Reading a nanobody interface on adenylate kinase

An arginine on one helix of bacterial adenylate kinase stands out in this site: the starting nanobody surrounds it with framework, CDR1 and CDR3 side chains. The enzyme transfers phosphate between adenine nucleotides. All structures and outcomes here are computed predictions, plausible but untested by experiment.

Target sequence: MYLIILGPPGAGKGTQSVLIAQKLGIKHLSTGEILRQAVTESTTLGLKAKEVMDSGNLVSDDIMIGIIKEAISDESAKKGFILDGFPRTIQQAEELDKIMDSLGYSSARVINITLDDNELIRRMLGRGRKDDTAETIKNRLNVYKEQTAPVKEHYSKKSAVFDIYGIGSINEINDRILEVLK

Starting nanobody: QVQLQESGGGLVQAGGSLRLSCAASERIDTFYAMGWFRQGPGKEREFAAAIRLRDGSTYYADSVKGRFTISRDNDKNTVYLQMNSLKPDDTAVYYCAAQFYATGFGVDFEDEFDYWGQGTQVTVSS

Here is the predicted structure of the unmutated complex.
């Protein structure tokens, strides 16, 4: 019932997380929507996050963790959720576990969409950004992997990670995900 | 919640032009980026164009570069896609999308976009 979706940029995480949420009747929690809601509601952490985002910076782990705590404490999250874009660091993963324990939720399961790096690079180069080269794209993917490897390892110790091959149609990938969630 | 409404689709002859509009229910200058994705018959949805709303930087798929222009009007909370020199291969449902928060991976990946419109059909006859 409580899910985390992981995958490199371009793996289709957003499409799959929306489909999973719809099919399981659980809430889709994207980092962008959670931040927008906090800002719109003028919460203390939402206003802090807005200040950072308006300056062109990334929101710190402490602010993000607090905003996520507010979102998953909401009544609508009790029936279940899939987190999209969080956690992205080991600190975020450890704090999420503490928050979920304090709320009486069962442990999260992780859906990890896998895709060959060469295929990701090919897809990204076809988008025509003038500052994207195969080398700059590889560097961004390596940063992603370095940040998420501890997150994946953390949940692997709990036998909670399901690697899903990310090549195929939207429905083929979704069927692979639903099969492992049975 | 955030709603995006596309308009301007329709039937057009090859070589023609259309302008798509995407009106947002909130101020677009609060988003990090807005863009257009398209899904042709029997194809996966693919990136077409995006604009970063803080600095106006624009991004285009290779297949549309030089023919499509993305722009915005902050006062009308609207993003536009001007499509010139249209080809039958441009036939698709065009989706407007918005990204509230940057994750550092760019504006051309659909899984980074939080909000989506219902889509508008563009049909280019030969």
């Amino acid at each position: 019932m409580y899910l985390i979706i992981l995958g490199p940029p371009g793996a289709g995480k957003g499409t799959q997380s929306v489909l999973i949420a719809q099919k399981l009747g659980i809430k889709h929690l994207s980092t962008g929507e959670i931040l927008r809601q906090a800002v719109t509601e003028s919460t203390t952490l939402g206003l802090k996050a807005k200040e950072v985002m308006d300056s062109g910076n990334l929101v710190s782990d402490d602010i993000m963790i607090g905003i996520i705590k507010e979102a998953i404490s909401d009544e609508s999250a009790k029936k279940g959720f899939i987190l999209d874009g969080f956690p992205r660091t080991i600190q975020q993963a450890e704090e999420l576990d503490k928050i979920m324990d304090s709320l009486g939720y069962s442990s999260a399961r992780v859906i990890n969409i896998t895709l060959d790096d060469n295929e990701l690079i090919r897809r990204m180069l076809g988008r025509g950004r003038k500052d994207d080269t195969a080398e700059t794209i590889k560097n961004r993917l390596n940063v992603y992997k370095e940040q998420t490897a501890p997150v994946k390892e953390h949940y692997s110790k709990k036998s909670a990670v399901f690697d899903i091959y990310g090549i195929g149609s939207i429905n083929e990938i979704n069927d692979r995900i639903l099969e492992v969630l049975k | 919640q955030v709603q995006l409404q596309e308009s301007g689709g329709g039937l057009v002859q090859a070589g023609g032009s259309l302008r798509l509009s995407c009106a947002a229910s909130e101020r677009i200058d609060t988003f990090y980026a807005m863009g257009w994705f398209r899904q042709g018959p029997g194809k996966e949805r693919e990136f077409a164009a995006a604009i970063r709303l803080r600095d106006g930087s624009t991004y285009y798929a290779d297949s549309v570069k030089g023919r499509f222009t993305i722009s915005r009007d902050n006062d009308k909370n609207t993003v536009y896609l001007q499509m010139n020199s249209l080809k039958p291969d441009d036939t698709a449902v065009y989706y407007c999308a918005a990204q509230f928060y940057a994750t550092g991976f760019g504006v051309d990946f659909e899984d980074e976009f939080d909000y989506w419109g219902q889509g508008t059909q563009v049909t280019v006859s030969s």

Numbering runs sequentially along each chain, without an antibody scheme, and every change is to the binder. The arginine is target Arg36. Nearby, binder Phe100 and Tyr101 rest on a greasy patch around target Leu35 and Met53, while more of CDR3 reaches the glycine-rich loop around target Gly10. This design is our initial running best.

We begin with Y59W in CDR2 and Y115N in CDR3, which come out behind in the prediction. Binder Tyr115 packs against and hydrogen-bonds to target Glu33 and Arg36, whereas the shorter asparagine only grazes Glu33. Trp59 merely brushes target Arg129. Losing the tyrosine is a plausible cause, though the pair cannot be separated.

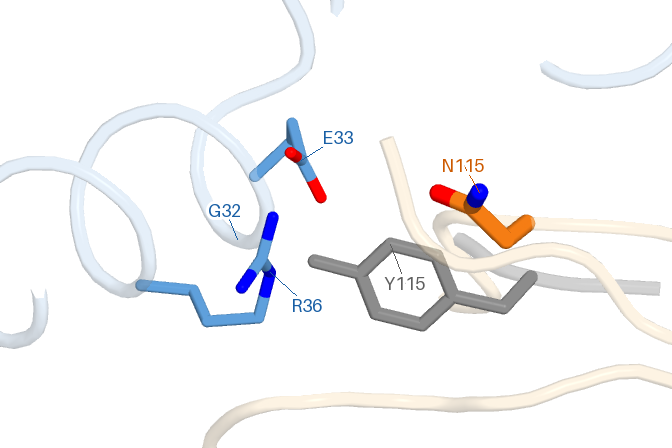
Y115N near target Gly32, Glu33 and Arg36, with the old side chain gray, the new one orange and target residues blue. Here and below, any dashes link polar atoms that lie close in one sampled model; the text goes by what most predictions agree on, which may be fewer bonds.

A102N with E110D, both in CDR3, comes out ahead. Asn102 settles against target Leu58, which alanine hardly reaches. Position 110 trades a faint contact with target Thr15 for faint ones with Gly10 and Arg127, and binder Asp108 switches its salt bridge from target Arg127 to Arg140. Either change could be responsible, and both enter the running best.

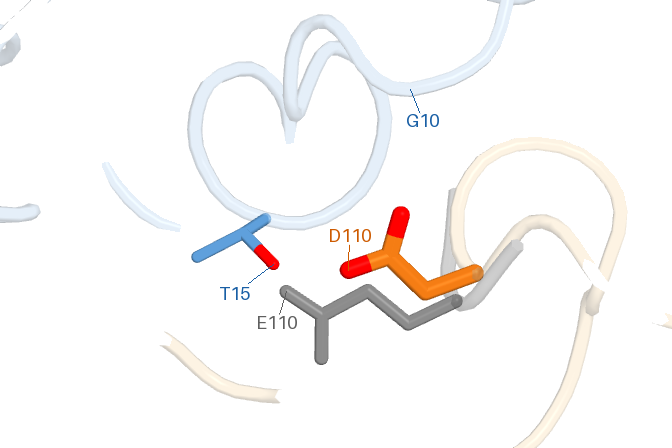
E110D beside target Gly10 and Thr15.

With E112P in CDR3, the design falls behind. Binder Glu112 forms a salt bridge with target Arg88, while proline makes no lasting contact. Binder Asp108 also loses its bridge to target Arg140. Removing the charge probably hurts, and proline may also constrain the loop.

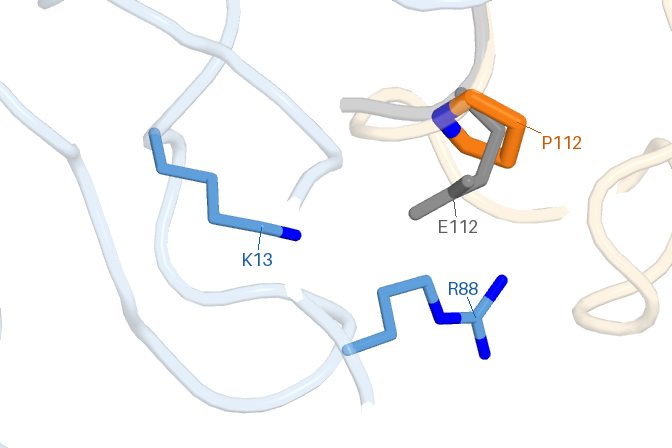
E112P with target Lys13 and Arg88.

Y101V also comes out behind in the prediction. The tyrosine lies across target Thr31, Gly32 and Leu35. Valine keeps Leu35 and touches Met53 but gives up the other two, suggesting that a small greasy side chain covers too little of this surface.

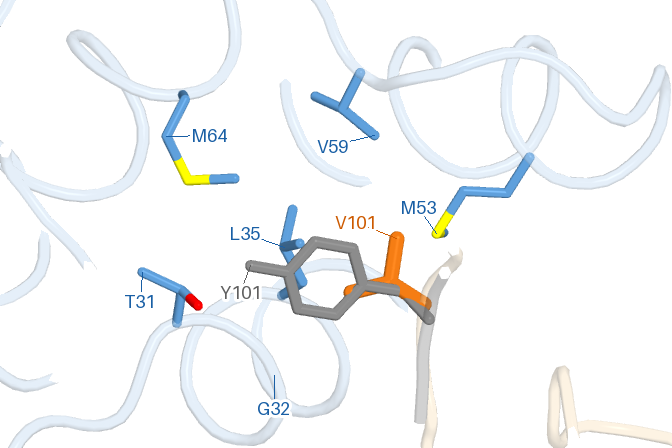
Y101V among target Thr31, Gly32, Leu35 and Met53.

Two CDR3 changes, T103Y and F105Y, finish level, so the running best stays. Tyr103 keeps threonine's contact with target Arg88, adding packing on Thr31 and a hydrogen bond to the Gly32 backbone. Tyr105, like phenylalanine, sits against target Pro9, Arg88 and Tyr144. Binder Tyr101, however, loses target Thr31 and Gly32 while gaining Val59, so the gains may simply displace existing contacts.

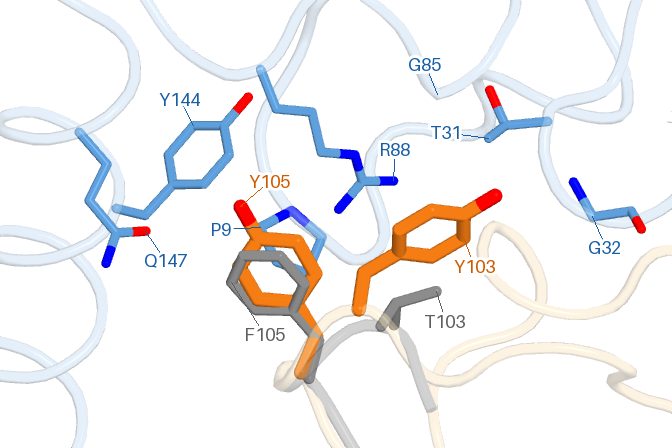
T103Y and F105Y near target Pro9, Thr31, Arg88 and Tyr144.

The prediction puts R54E with Y101W behind. In CDR2, binder Arg54 packs on target Asp54 and hydrogen-bonds to its backbone. Glutamate scarcely touches it and carries the same charge as that aspartate. Trp101 keeps target Thr31 and Leu35 but exchanges Gly32 for Met64. The charge reversal is a reasonable suspect, although the larger ring may contribute.

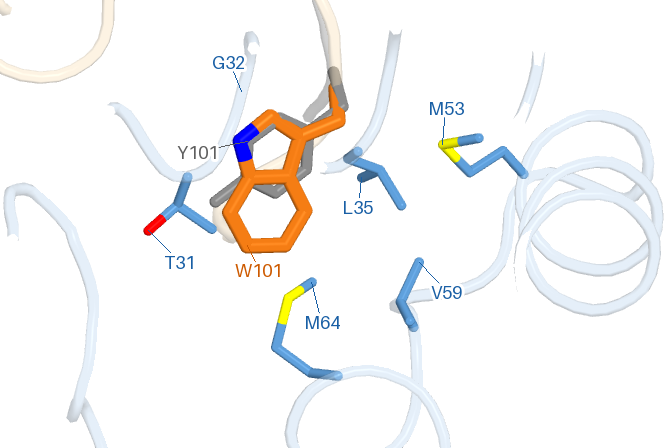
Y101W among target Thr31, Gly32, Leu35 and Met64.

E26H in CDR1 comes out about even and is not kept. The glutamate's salt bridge to target Arg36 gives way to a glancing histidine contact, while binder Lys65 and Asp114 gain hydrogen bonds to the target backbone. The bridge may be dispensable, or those gains may offset its loss.

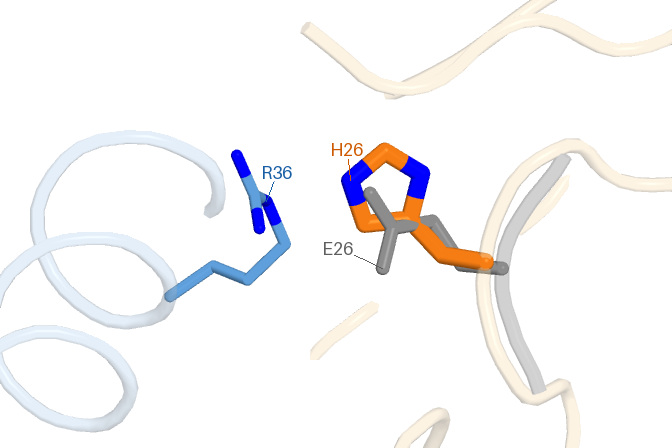
E26H next to target Arg36.

E112W with D114Q lands far behind. Binder Glu112 pairs with target Arg88, and Asp114 hydrogen-bonds to target Ser30 and packs on Gly32. With both CDR3 acids replaced, the complex has no reliable predicted arrangement, so there are no new contacts to interpret. Lost charge and added bulk are both possible causes.

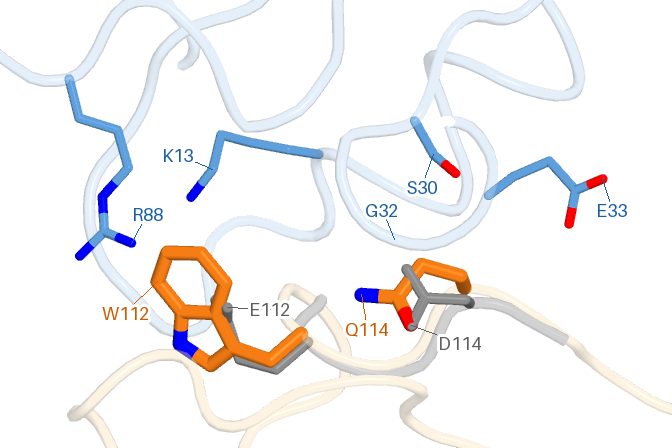
E112W and D114Q with target Ser30, Gly32 and Arg88.

F100R and D108R together come out far behind in the prediction. Binder Phe100 covers target Leu35, Arg36, Val39 and Met53. Arginine abandons the greasy residues and sets its positive charge beside Arg36. Arg108 holds no steady contact, forfeiting aspartate's salt bridge to target Arg140. Both changes bring positive charge toward target arginines, which probably repel it.

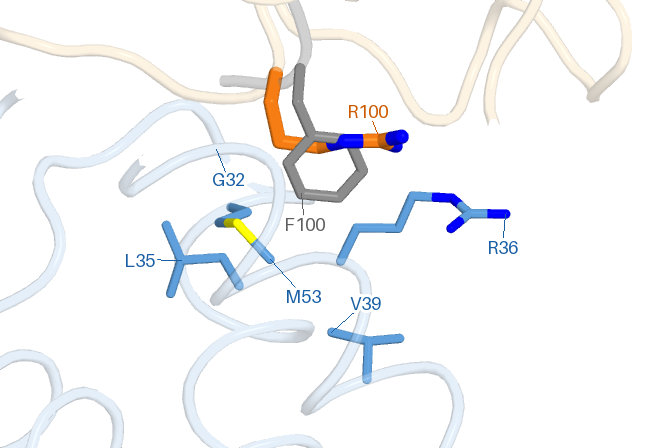
F100R among target Leu35, Arg36, Val39 and Met53.

For D111R in CDR3, the prediction is a tie, leaving the running best in place. Binder Asp111 hydrogen-bonds to the target backbone from Gly10 through Lys13 and pairs with the Lys13 charge, much as a phosphate would. Arginine instead packs on target Pro9 and Tyr144, with a backbone hydrogen bond to Lys13, despite lying near positive Arg88. Apparently other contacts can replace the aspartate's network.

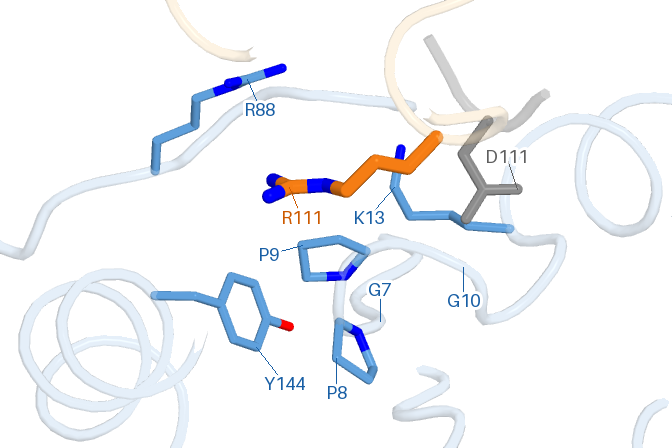
D111R near target Pro9, Lys13, Arg88 and Tyr144.

The design carrying F109L and Y115D comes out behind. In CDR3, Leu109 keeps phenylalanine's packing on target Pro9, Met124 and Arg127 but loses Arg140. Asp115 gives up the tyrosine's hydrogen bonds and puts a negative charge beside target Glu33. As with Y115N, binder Phe100 slips off target Leu35 and Met53, hinting that Tyr115 helps hold it there.

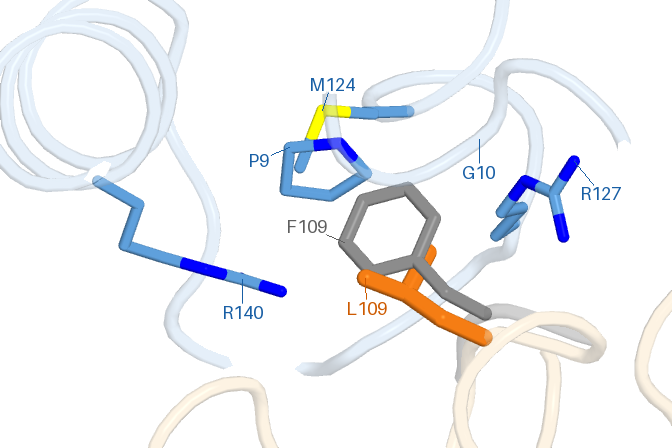
F109L among target Pro9, Met124, Arg127 and Arg140.

R54V with T103S trails the running best too. Val54 loses arginine's hydrogen bond and only skims target Asp54 and Gly56. Ser103, lacking threonine's methyl group, loosens the contact with target Arg88. Both side chains shrink, and reduced reach at either could explain the result.

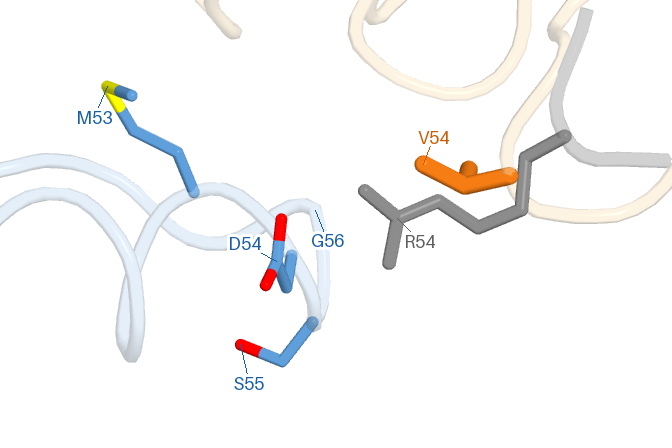
R54V beside target Asp54 and Gly56.

Combining F105Y and F109L comes out ahead in the prediction, and both are carried forward. Tyr105 keeps target Pro9, drops Arg88 and Tyr144, and makes a backbone hydrogen bond to Arg140. Leu109 retains only target Arg127. This thinner packing does not explain the gain. Each change has appeared with another partner without improving the design, so their effects may depend on context.

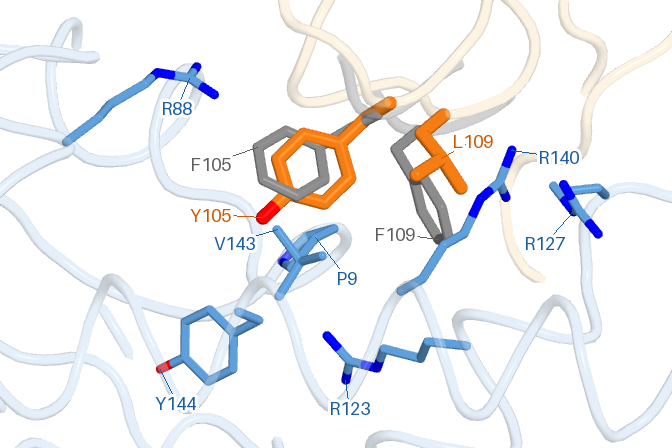
F105Y and F109L near target Pro9, Arg88, Arg127 and Arg140.

D108L with E112D falls behind the new running best. Leucine cannot keep Asp108's salt bridges to target Arg129 and Arg140, and only brushes Arg127. Asp112 retains glutamate's charge but loses target Arg88, presumably because it is a carbon shorter. An acid seems useful here only if it reaches its partner.

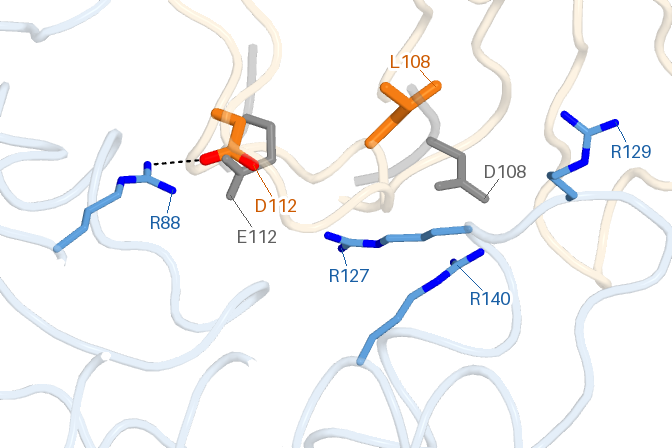
D108L and E112D with target Arg88, Arg129 and Arg140.

D111T comes out ahead and becomes the running best. Threonine gives up aspartate's backbone hydrogen bonds and salt bridge at the target's glycine-rich loop, packing instead on Pro9 and Lys13. The whole binder shifts: its framework Glu44 now packs on target Arg123, Arg45 hydrogen-bonds to target Thr15, and Tyr101 hydrogen-bonds to target Thr31. The benefit may come from this repositioning more than from threonine's own contacts.

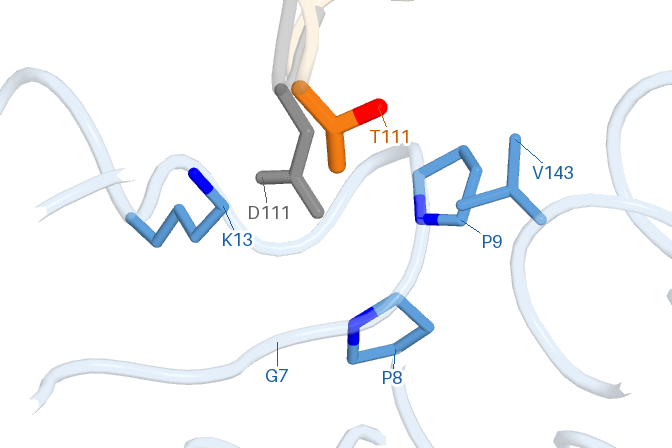
D111T, with the old binder overlaid on the new pose, near target Pro9, Lys13 and Val143.

That design is the best overall, carrying A102N, F105Y, F109L, E110D and D111T. It comes out far ahead of the start in the prediction, with a confidently modelled interface.

Final nanobody: QVQLQESGGGLVQAGGSLRLSCAASERIDTFYAMGWFRQGPGKEREFAAAIRLRDGSTYYADSVKGRFTISRDNDKNTVYLQMNSLKPDDTAVYYCAAQFYNTGYGVDLDTEFDYWGQGTQVTVSS

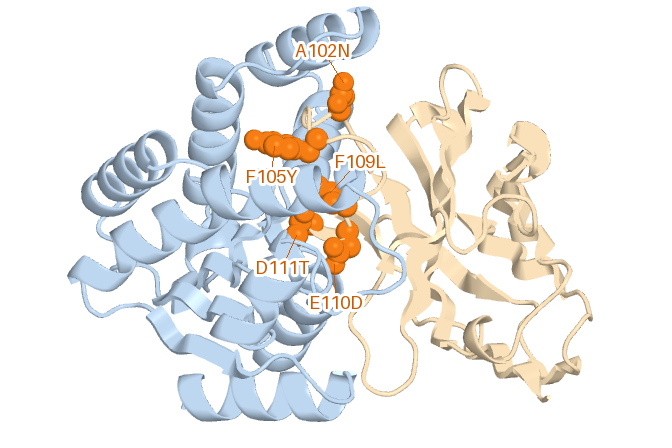
The final complex, with the target pale blue, the binder pale orange and side chains that differ from the start as orange spheres.

For this target, the predictions favor aromatic side chains at binder positions 100, 101 and 115: phenylalanine and tyrosine over target Leu35 and Met53, and another tyrosine against target Glu33. They favor a glutamate at binder 112, long enough to reach target Arg88. With evidence only from paired changes, they also favor keeping binder Arg54 by target Asp54, Asp114 by target Ser30, and an acid at 108, although Asp108 makes no steady contact in the final pose.

At binder 111, small neutral threonine is preferred over either charged residue tried. In the resulting pose, framework Glu44 pairs with target Arg123, Arg129 and Arg140. Binder Asn102 rests on target Leu58, Asp110 meets target Gly10, Leu109 packs on target Pro9 and Val143, and Tyr105 hydrogen-bonds to target Glu146 and Gln147, though none of these is shown to help alone. The predictions argue against shrinking the aromatics at binder 100, 101 and 115, shortening or removing the acid at 112, adding arginines at 100 and 108 together, and placing acids opposite target Glu33 or Asp54.